# Shaping a minibinder for DNA polymerase-3 subunit epsilon

A protein surface that mixes nonpolar groups with charged ones poses a double problem. A binder has to cover the nonpolar parts closely while giving any polar group it buries a partner to replace the lost water. The site considered here, formed from helices and loops of DNA polymerase-3 subunit epsilon from Pseudonocardiaceae, is such a surface. All structures and effects on binding described here come from prediction, not laboratory measurement.

The target sequence, which may be one domain of the protein, is: MATVRLLRIVGPCSYDARMTNPEVLWAEAQLLALDLESTDVDPRRDRIVTASIVTITPSPTGGKPQIETRNWLADPGVDIPDDATALHGITTDYARTHGRPAGEVVEEVSSHLARIWNAAVPLIAFNAPFDLTMLDAELRRHHGRGLDLSGPVVDPICIDRHLHPKRAEKRTLVNLCQHYKVRLDQAHTGADDAVAAARLAWRLAKAEPERIGRLTLGTLHNQQANWFREQQGARQRPPTPPRPVTSQRHRADRPTATADLRRSSRRQCLADTAGNHRHARPTSAAPQAWRTSSIARFLDS

The starting design is a 69-residue minibinder: MIYDDDFDRIYLLWYLQFNAKQIFPGKFSSEEITELAEQFLEEYKGEGLDYFEAFEKFEEFLEEILEEE

Folding the sequences together gives this model.
Amino acid sequence: MATVRLLRIVGPCSYDARMTNPEVLWAEAQLLALDLESTDVDPRRDRIVTASIVTITPSPTGGKPQIETRNWLADPGVDIPDDATALHGITTDYARTHGRPAGEVVEEVSSHLARIWNAAVPLIAFNAPFDLTMLDAELRRHHGRGLDLSGPVVDPICIDRHLHPKRAEKRTLVNLCQHYKVRLDQAHTGADDAVAAARLAWRLAKAEPERIGRLTLGTLHNQQANWFREQQGARQRPPTPPRPVTSQRHRADRPTATADLRRSSRRQCLADTAGNHRHARPTSAAPQAWRTSSIARFLDS
Amino acid sequence: MIYDDDFDRIYLLWYLQFNAKQIFPGKFSSEEITELAEQFLEEYKGEGLDYFEAFEKFEEFLEEILEEE
């Protein structure tokens, strides 16, 4: 062994080092999980019907984590198609009667994220580009501003596609939860889907500590962005023509440029992600891991 | 290529905004970073940069703004 004492343990003092050994670095602190239900499948055009944010906070004593759920119901201002109602259970009349003004809901959701979502607190969402694009589009529609995207994301479907690019089954939240033995607590609310996405992300990361779980949030965030672009490029035609250089970073013989910038969003994306609004009921394994950290134990259950 | 790819756009904005916050802590408000990232994407629309190339250019853009102060 090198003379370096193998490690200076930085973890908490001694209450159970094995239970706090971080195979999954981001699971040691506060987490956010997000789910949106919508009027249809185009995140640039279609509207939020519900939003759920689940905040999972470690107990200082290592007991059960604190779970805070916030739910919003919006009146989307447009009809909700029967197909969407079949998925999330909300009719046009119900949303019109009981929903809050869409601009108010979107402001509250984005403000809640802005207070909590930061470099140390990931946002977990299944197929995150759909939810974030929809929230961004709604902010622009109602308030004339873009979504603040300055926190890291953990997106289990993006990670699973990277780890297992050749799955035969369709990658729905339900199918992946069944595969990884993630329990969905019933209740048929977006909060259940948000929690299931967090549990799935944790199972993926724990199954691959060296490739996923021990990455820092910043590294994992940036890797997922690159993985998603690769995954999208294979599905969408036409790719940008190959750059003669690919430029390897090195080269930025960019002169200067600065003052020419102009403000206009000509570059609009329209990717059809095809709703991940379906669930099925997974069977959960018996939880005997109360020795793990409080959040890891919650995610593992 | 003129191709519209909103999902790729949101991940690129994510990449730009998150990494700019790490490299320039306290130098820009979140609103400024959001607007500057949008301005940057408009200038480079249709170029098909990879994320590393895009961030290198965005970093230079932000450095130049700081130098003008």

The starting design has no reliably predicted placement on the target. Each new design alters the baseline, meaning the best design so far, and is compared with it. All changes are to binder residues.

## 1. E38->D

E38->D ranks better than the start. A defined complex now appears, in which D38, on the binder's second helix, forms a salt bridge with the target's R140. Aspartate keeps the negative charge of glutamate on a shorter, less flexible side chain, which may suit the distance to this arginine. With no dependable earlier pose to compare, that remains an inference. This design becomes the baseline.

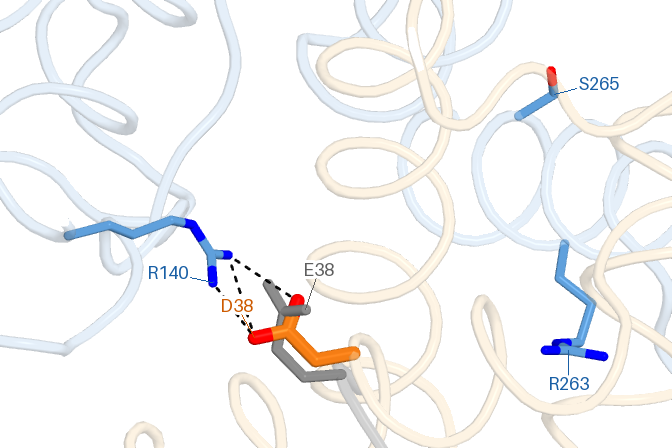
E38->D is shown with the target's R140, R263 and S265, with the old side chain in gray, the new one in orange and target residues in blue. These views use one predicted model apiece and draw its polar contacts as dashes; only those that persist from model to model count as bonds in the text.

## 2. K21->D

K21->D scores below the baseline. The lysine, on the binder's first helix, pairs with the target's D148. The aspartate finds no lasting partner, and the binder adopts a different pose. Reversing the charge would put two carboxylates near each other in the old arrangement, so repulsion is a plausible cause. The baseline keeps K21.

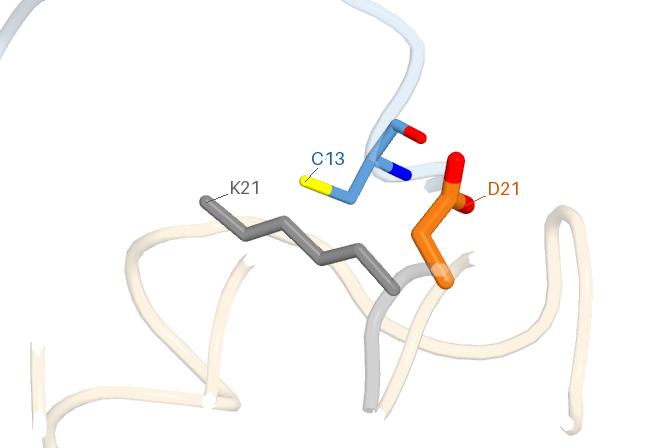
K21->D is shown near the target's C13, with the old binder laid onto the new pose.

## 3. F18->L

With F18->L, computed binding goes down. The phenylalanine, on the first helix, lies against the target's A119, G151, P152, G218 and H221, whereas leucine reaches only P152 and H221. Glycines leave backbone exposed, and a broad, flat ring probably covers it better than a smaller, branched side chain.

The pose also shifts. The binder's Y15 gains packing on the target's A225, and its T34 a hydrogen bond to the target's D148. However, the binder's D8, I10 and K21 lose their respective contacts with the target's R229, P129 and D148. F18 stays.

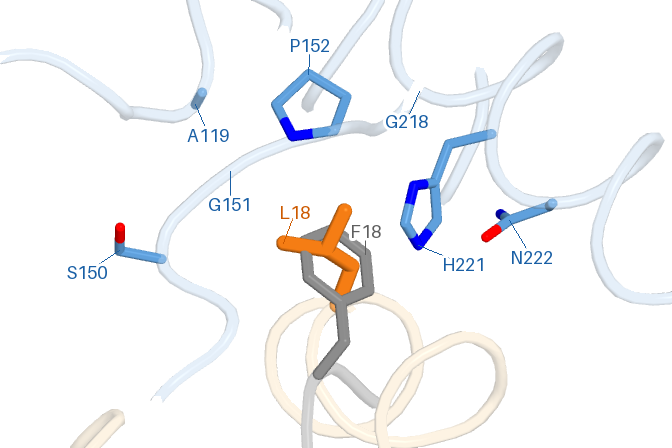
F18->L is shown among the target's A119, G151, P152, G218 and H221.

## 4. W14->Y/Y15->F/F18->S

W14->Y/Y15->F/F18->S ranks far worse, and no credible complex is predicted. All these positions are on the first helix. In the baseline, W14 rests against the target's L149, V153 and H221 and hydrogen-bonds to H221 and the backbone of G151. The binder's Y15 lies against the target's N222, and F18 covers the patch around the target's P152.

The changes reshape one ring, strip the hydroxyl from another and remove the last entirely. Their separate effects cannot be read from this design, and none is kept.

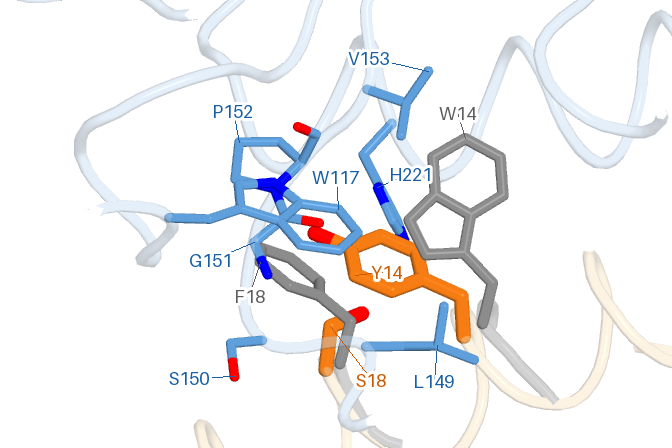
W14->Y and F18->S are shown with the target's L149, G151, P152, V153 and H221, with the variant laid onto the earlier pose.

## 5. D38->E/E47->R/F52->Y

D38->E/E47->R/F52->Y is strongly disfavored by the calculation, which no longer settles on a pose. In the baseline, the binder's D38 pairs with the target's R140, its loop residue E47 pairs with R243, and its third-helix residue F52 packs against R249.

Arginine at position 47 would face a like charge, while position 38 reverts to the residue of the lower-ranked start. Either could contribute, as could the hydroxyl added at position 52. The baseline is unchanged.

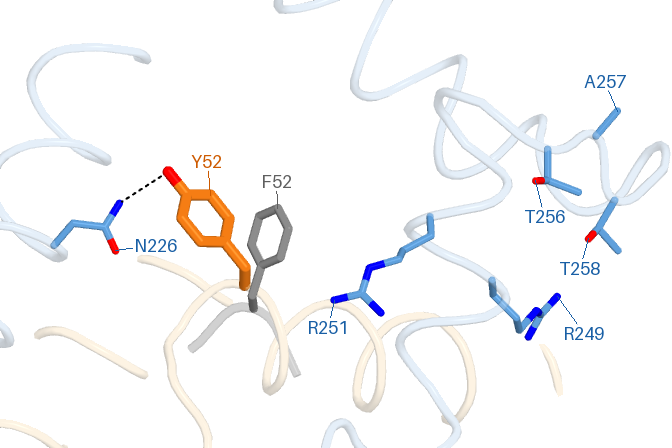
F52->Y is shown with the target's N226, R249, R251 and T256.

## 6. F18->Q/N19->L/K21->S

F18->Q/N19->L/K21->S scores far below the baseline and leaves the binder's placement uncertain. Glutamine puts a polar amide where the F18 ring meets the target's G151, P152 and G218. Leucine cannot make the hydrogen bond from the binder's N19 to the target's N222, and serine cannot reproduce the salt bridge from K21 to the target's D148. Any of these first-helix losses could matter, and the set is discarded.

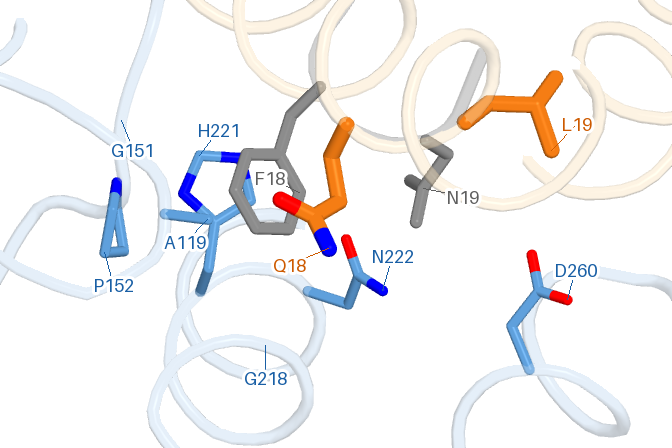
F18->Q and N19->L are shown with the target's G151, P152, G218, H221 and N222, with the variant laid onto the earlier pose.

## 7. E59->D

E59->D ranks worse. Neither side chain at this third-helix position holds a steady contact with the target. Even so, the pose moves, separating the binder's F7, D8 and I10 from the target's P43, R229 and P129, respectively.

Local contacts do not explain this. Aspartate is generally less suited to a helix than glutamate, so an effect on the binder's own structure is possible. E59 is retained.

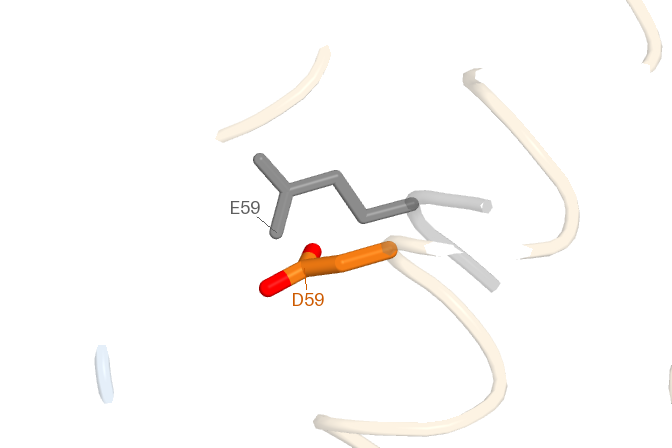
E59->D is shown with the old binder laid onto the new pose, with no target residue close enough to draw.

## 8. I10->D

I10->D is expected to hurt binding greatly, and no reliable pose remains. The isoleucine projects from the first helix onto the target's P129, L132, T133 and D136. Aspartate offers less nonpolar surface and would bring a partly buried charge close to D136. This spot appears to prefer a hydrocarbon side chain, and the baseline keeps I10.

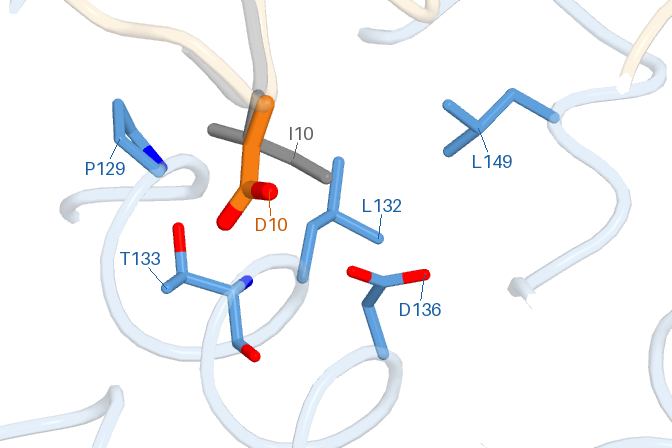
I10->D is shown with the target's P129, L132, T133, D136 and L149, with the variant laid onto the earlier pose.

## 9. W14->F

Computed binding drops sharply with W14->F, and the complex becomes poorly defined. Phenylalanine is still aromatic, but it lacks the shape that tryptophan presents to the target's L149, V153 and H221, and it has no ring NH to donate a hydrogen bond.

Without a pose, a poor fit cannot be told apart from a lost interaction. The result shows only that these rings are not interchangeable in this baseline, and the change is dropped.

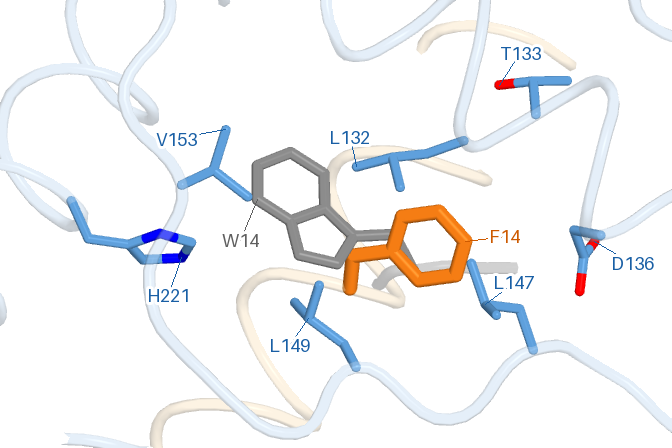
W14->F is shown with the target's L132, L147, L149, V153 and H221.

## 10. F18->S

F18->S ranks far worse on its own, with no dependable placement on the target. Serine is too small and polar to replace the ring's coverage of the target's A119, G151, P152, G218 and H221.

This change alone is therefore enough for a loss like that of design 4, though the other changes there need not be harmless. The milder penalty for leucine fits the inference that position 18 benefits from broad nonpolar coverage. F18 remains.

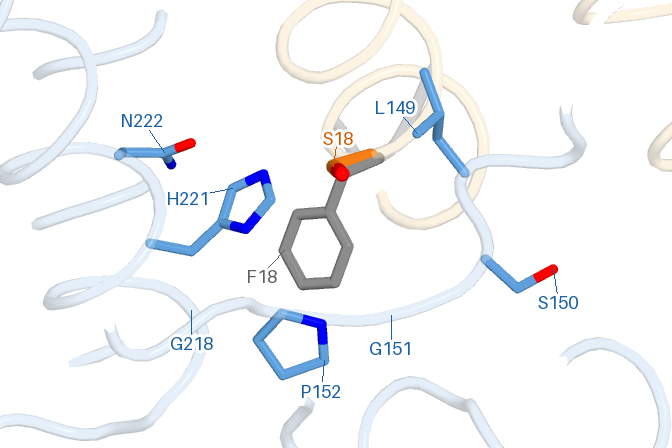
F18->S is shown with the target's G151, P152, G218 and H221, with the variant laid onto the earlier pose.

## 11. F55->V

F55->V is disfavored by the calculation. This third-helix position has no persistent target contact with either residue, yet the binder shifts. Its W14 gains packing on the target's P129 and a backbone hydrogen bond to H221, while its D8 loses the target's R229 and its F18 loses the target's A119.

The effect seems indirect, perhaps because the smaller valine alters how the binder's helices pack together. The change is not adopted.

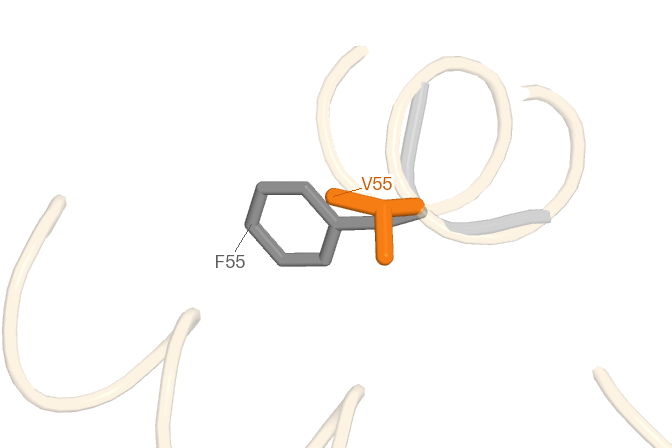
F55->V is shown with the old binder laid onto the new pose, with no target residue near enough to draw.

## 12. Y3->A/D38->P/E56->D

Y3->A/D38->P/E56->D scores below the baseline and yields no trustworthy pose. The binder's Y3, in the opening loop, only grazes the target's R237, and its E56, on the third helix, only grazes R249.

Proline at position 38 removes the salt bridge to the target's R140 and may distort the second helix, since it has no backbone NH. That makes it the likeliest cause, although it is not tested alone. None of the changes is carried forward.

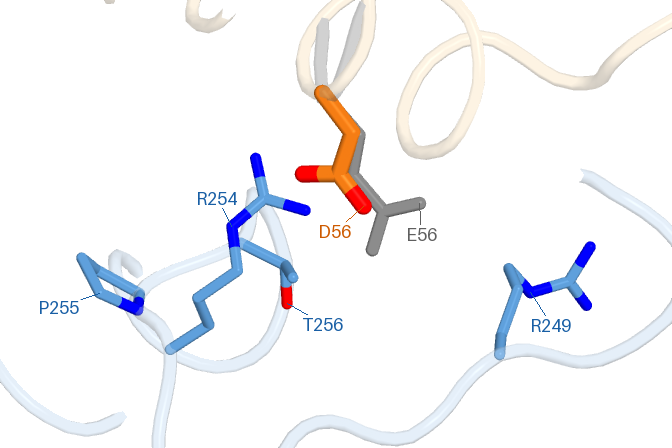
E56->D is shown with the target's R249, R254, P255 and T256, with the variant laid onto the earlier pose.

## 13. I10->H

I10->H sends computed binding far down, and the prediction again fails to place the binder with confidence. Histidine substitutes a flat, polar ring for the branched hydrocarbon that fits against the target's P129, L132, T133 and D136. Since histidine is often neutral, this result and that for aspartate together suggest that shape and nonpolar character matter here, beyond avoiding a negative charge. I10 stays.

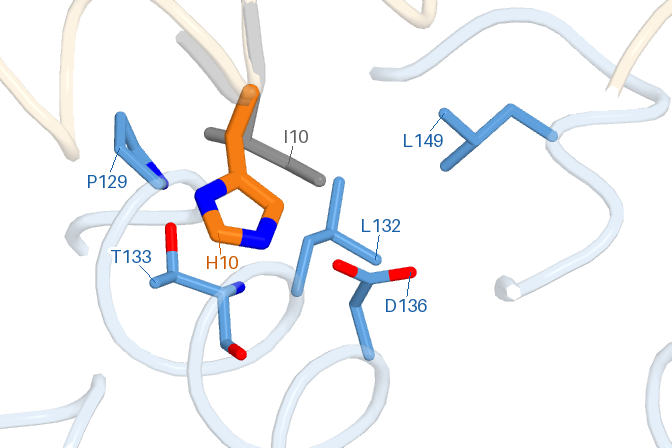
I10->H is shown with the target's P129, L132, T133, D136 and L149, with the variant laid onto the earlier pose.

## 14. Y15->S

Y15->S ranks far below the baseline, with no well-defined complex. The tyrosine extends from the first helix to lie against the target's N222. Serine keeps a hydroxyl but loses the ring and its reach, so the bulk of tyrosine probably matters. That contact alone hardly explains so large a drop. The baseline retains Y15.

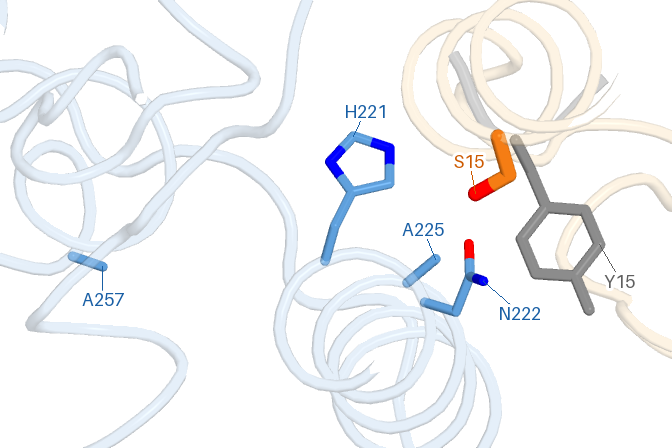
Y15->S is shown with the target's H221, N222, A225 and A257.

## 15. D4->K

D4->K ranks far better. Position 4, in the binder's opening loop, has no stable target contact before or after. The pose adjusts, and the binder's I2 gains a backbone hydrogen bond to the target's R229 while its F7 gains packing on P129. The binder's D6 also comes close to the target's D42, a potentially repulsive pairing.

No direct lysine contact accounts for the gain. The change interrupts an acidic stretch that includes the binder's D5, D6 and D8, which may ease internal repulsion and help this end settle against the target. This design becomes the baseline.

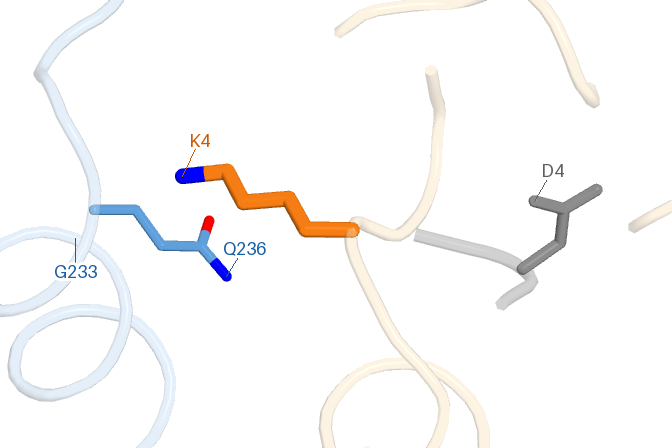
D4->K is shown near the target's G233 and Q236, with the old binder laid onto the new pose.

## 16. D50->E/Y51->L/E59->D

D50->E/Y51->L/E59->D scores far below the new baseline. The binder's loop residue D50 forms a salt bridge with the target's R267, which glutamate does not maintain. Y51, on the third helix, packs against the target's A225 and R229, whereas leucine merely brushes Q232. Position 59 loses a marginal contact with the target's A2, and the overall pose is different.

Losing the tyrosine's broad face could be costly, but E59->D is already disfavored by itself in the earlier baseline, so the penalty cannot be assigned to one change. The set is not kept.

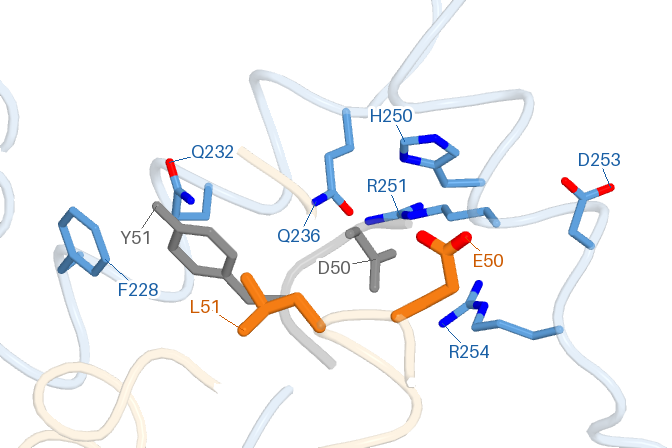
Y51->L and D50->E are shown with the target's F228, Q232, Q236, R251 and R254.

## 17. W14->A/Y44->F/L49->F

W14->A/Y44->F/L49->F ranks better. Alanine gives up the tryptophan's packing on the target's L149, P152, V153, H221 and A225, along with its hydrogen bond to the G151 backbone, and has only a backbone hydrogen bond to H221. In the binder's loop, position 44 remains without a steady target contact, and position 49 keeps its backbone hydrogen bond to the target's R229. As the pose shifts, the binder's F18 gains packing on the target's S150, and its K21 loses the salt bridge to D148.

The contacts do not readily explain the improvement. A small residue might let the first helix reseat in a way that phenylalanine and tyrosine do not, but those rings are tested in an earlier baseline, and the loop changes could be responsible instead. All three changes are kept.

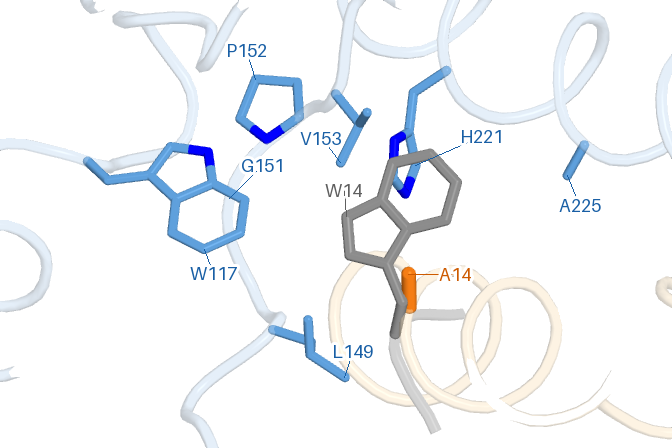
W14->A is shown with the target's L149, G151, P152, V153, H221 and A225.

## The resulting design and what the target favors

Design 17 is the best overall. It carries D4->K/W14->A/E38->D/Y44->F/L49->F, ranks far better than the start and has a confidently predicted interface.

Its sequence is: MIYKDDFDRIYLLAYLQFNAKQIFPGKFSSEEITELADQFLEEFKGEGFDYFEAFEKFEEFLEEILEEE

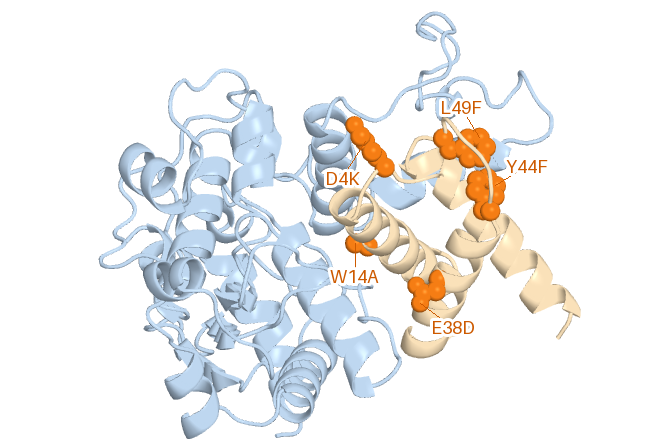
The whole final complex is shown with the target in pale blue, the binder in pale orange and the side chains that differ from the start as orange spheres.

The predictions favor an interface carried mainly by the binder's first helix. The clearest preferences are a branched nonpolar side chain at position 10, against the target's P129, L132, T133 and L149, and a broad aromatic ring at position 18, over the target's S150 to P152, G218 and H221. Tyrosine is strongly favored over serine at position 15, beside the target's N222. The binder's F7 and Y11 add packing around the target's P129 and F228, and its Y51 covers the target's A225 and R229, though none of these is tested alone. Position 14 does not need tryptophan in the final combination.

Around this core, the predictions favor aspartate at binder position 38, facing the target's R140. The final model also pairs the binder's D6 with the target's R44, D8 with R229, R9 with D136, and E53 with R243 and R249. It adds hydrogen bonds from the binder's Q17, N19 and S30 to the target's L149 backbone, N222 and D148, respectively. Like charges remain close, with the binder's D6 near the target's D42 and its R9 near R44 and R140, and the effect of relieving them is untested.

The calculation disfavors polar replacements at binder position 10, smaller side chains at 15 and 18, phenylalanine at 14 and aspartate at 21. Positions with little or no target contact also need care, since the predictions favor lysine over aspartate at 4, phenylalanine over valine at 55 and glutamate over aspartate at 59.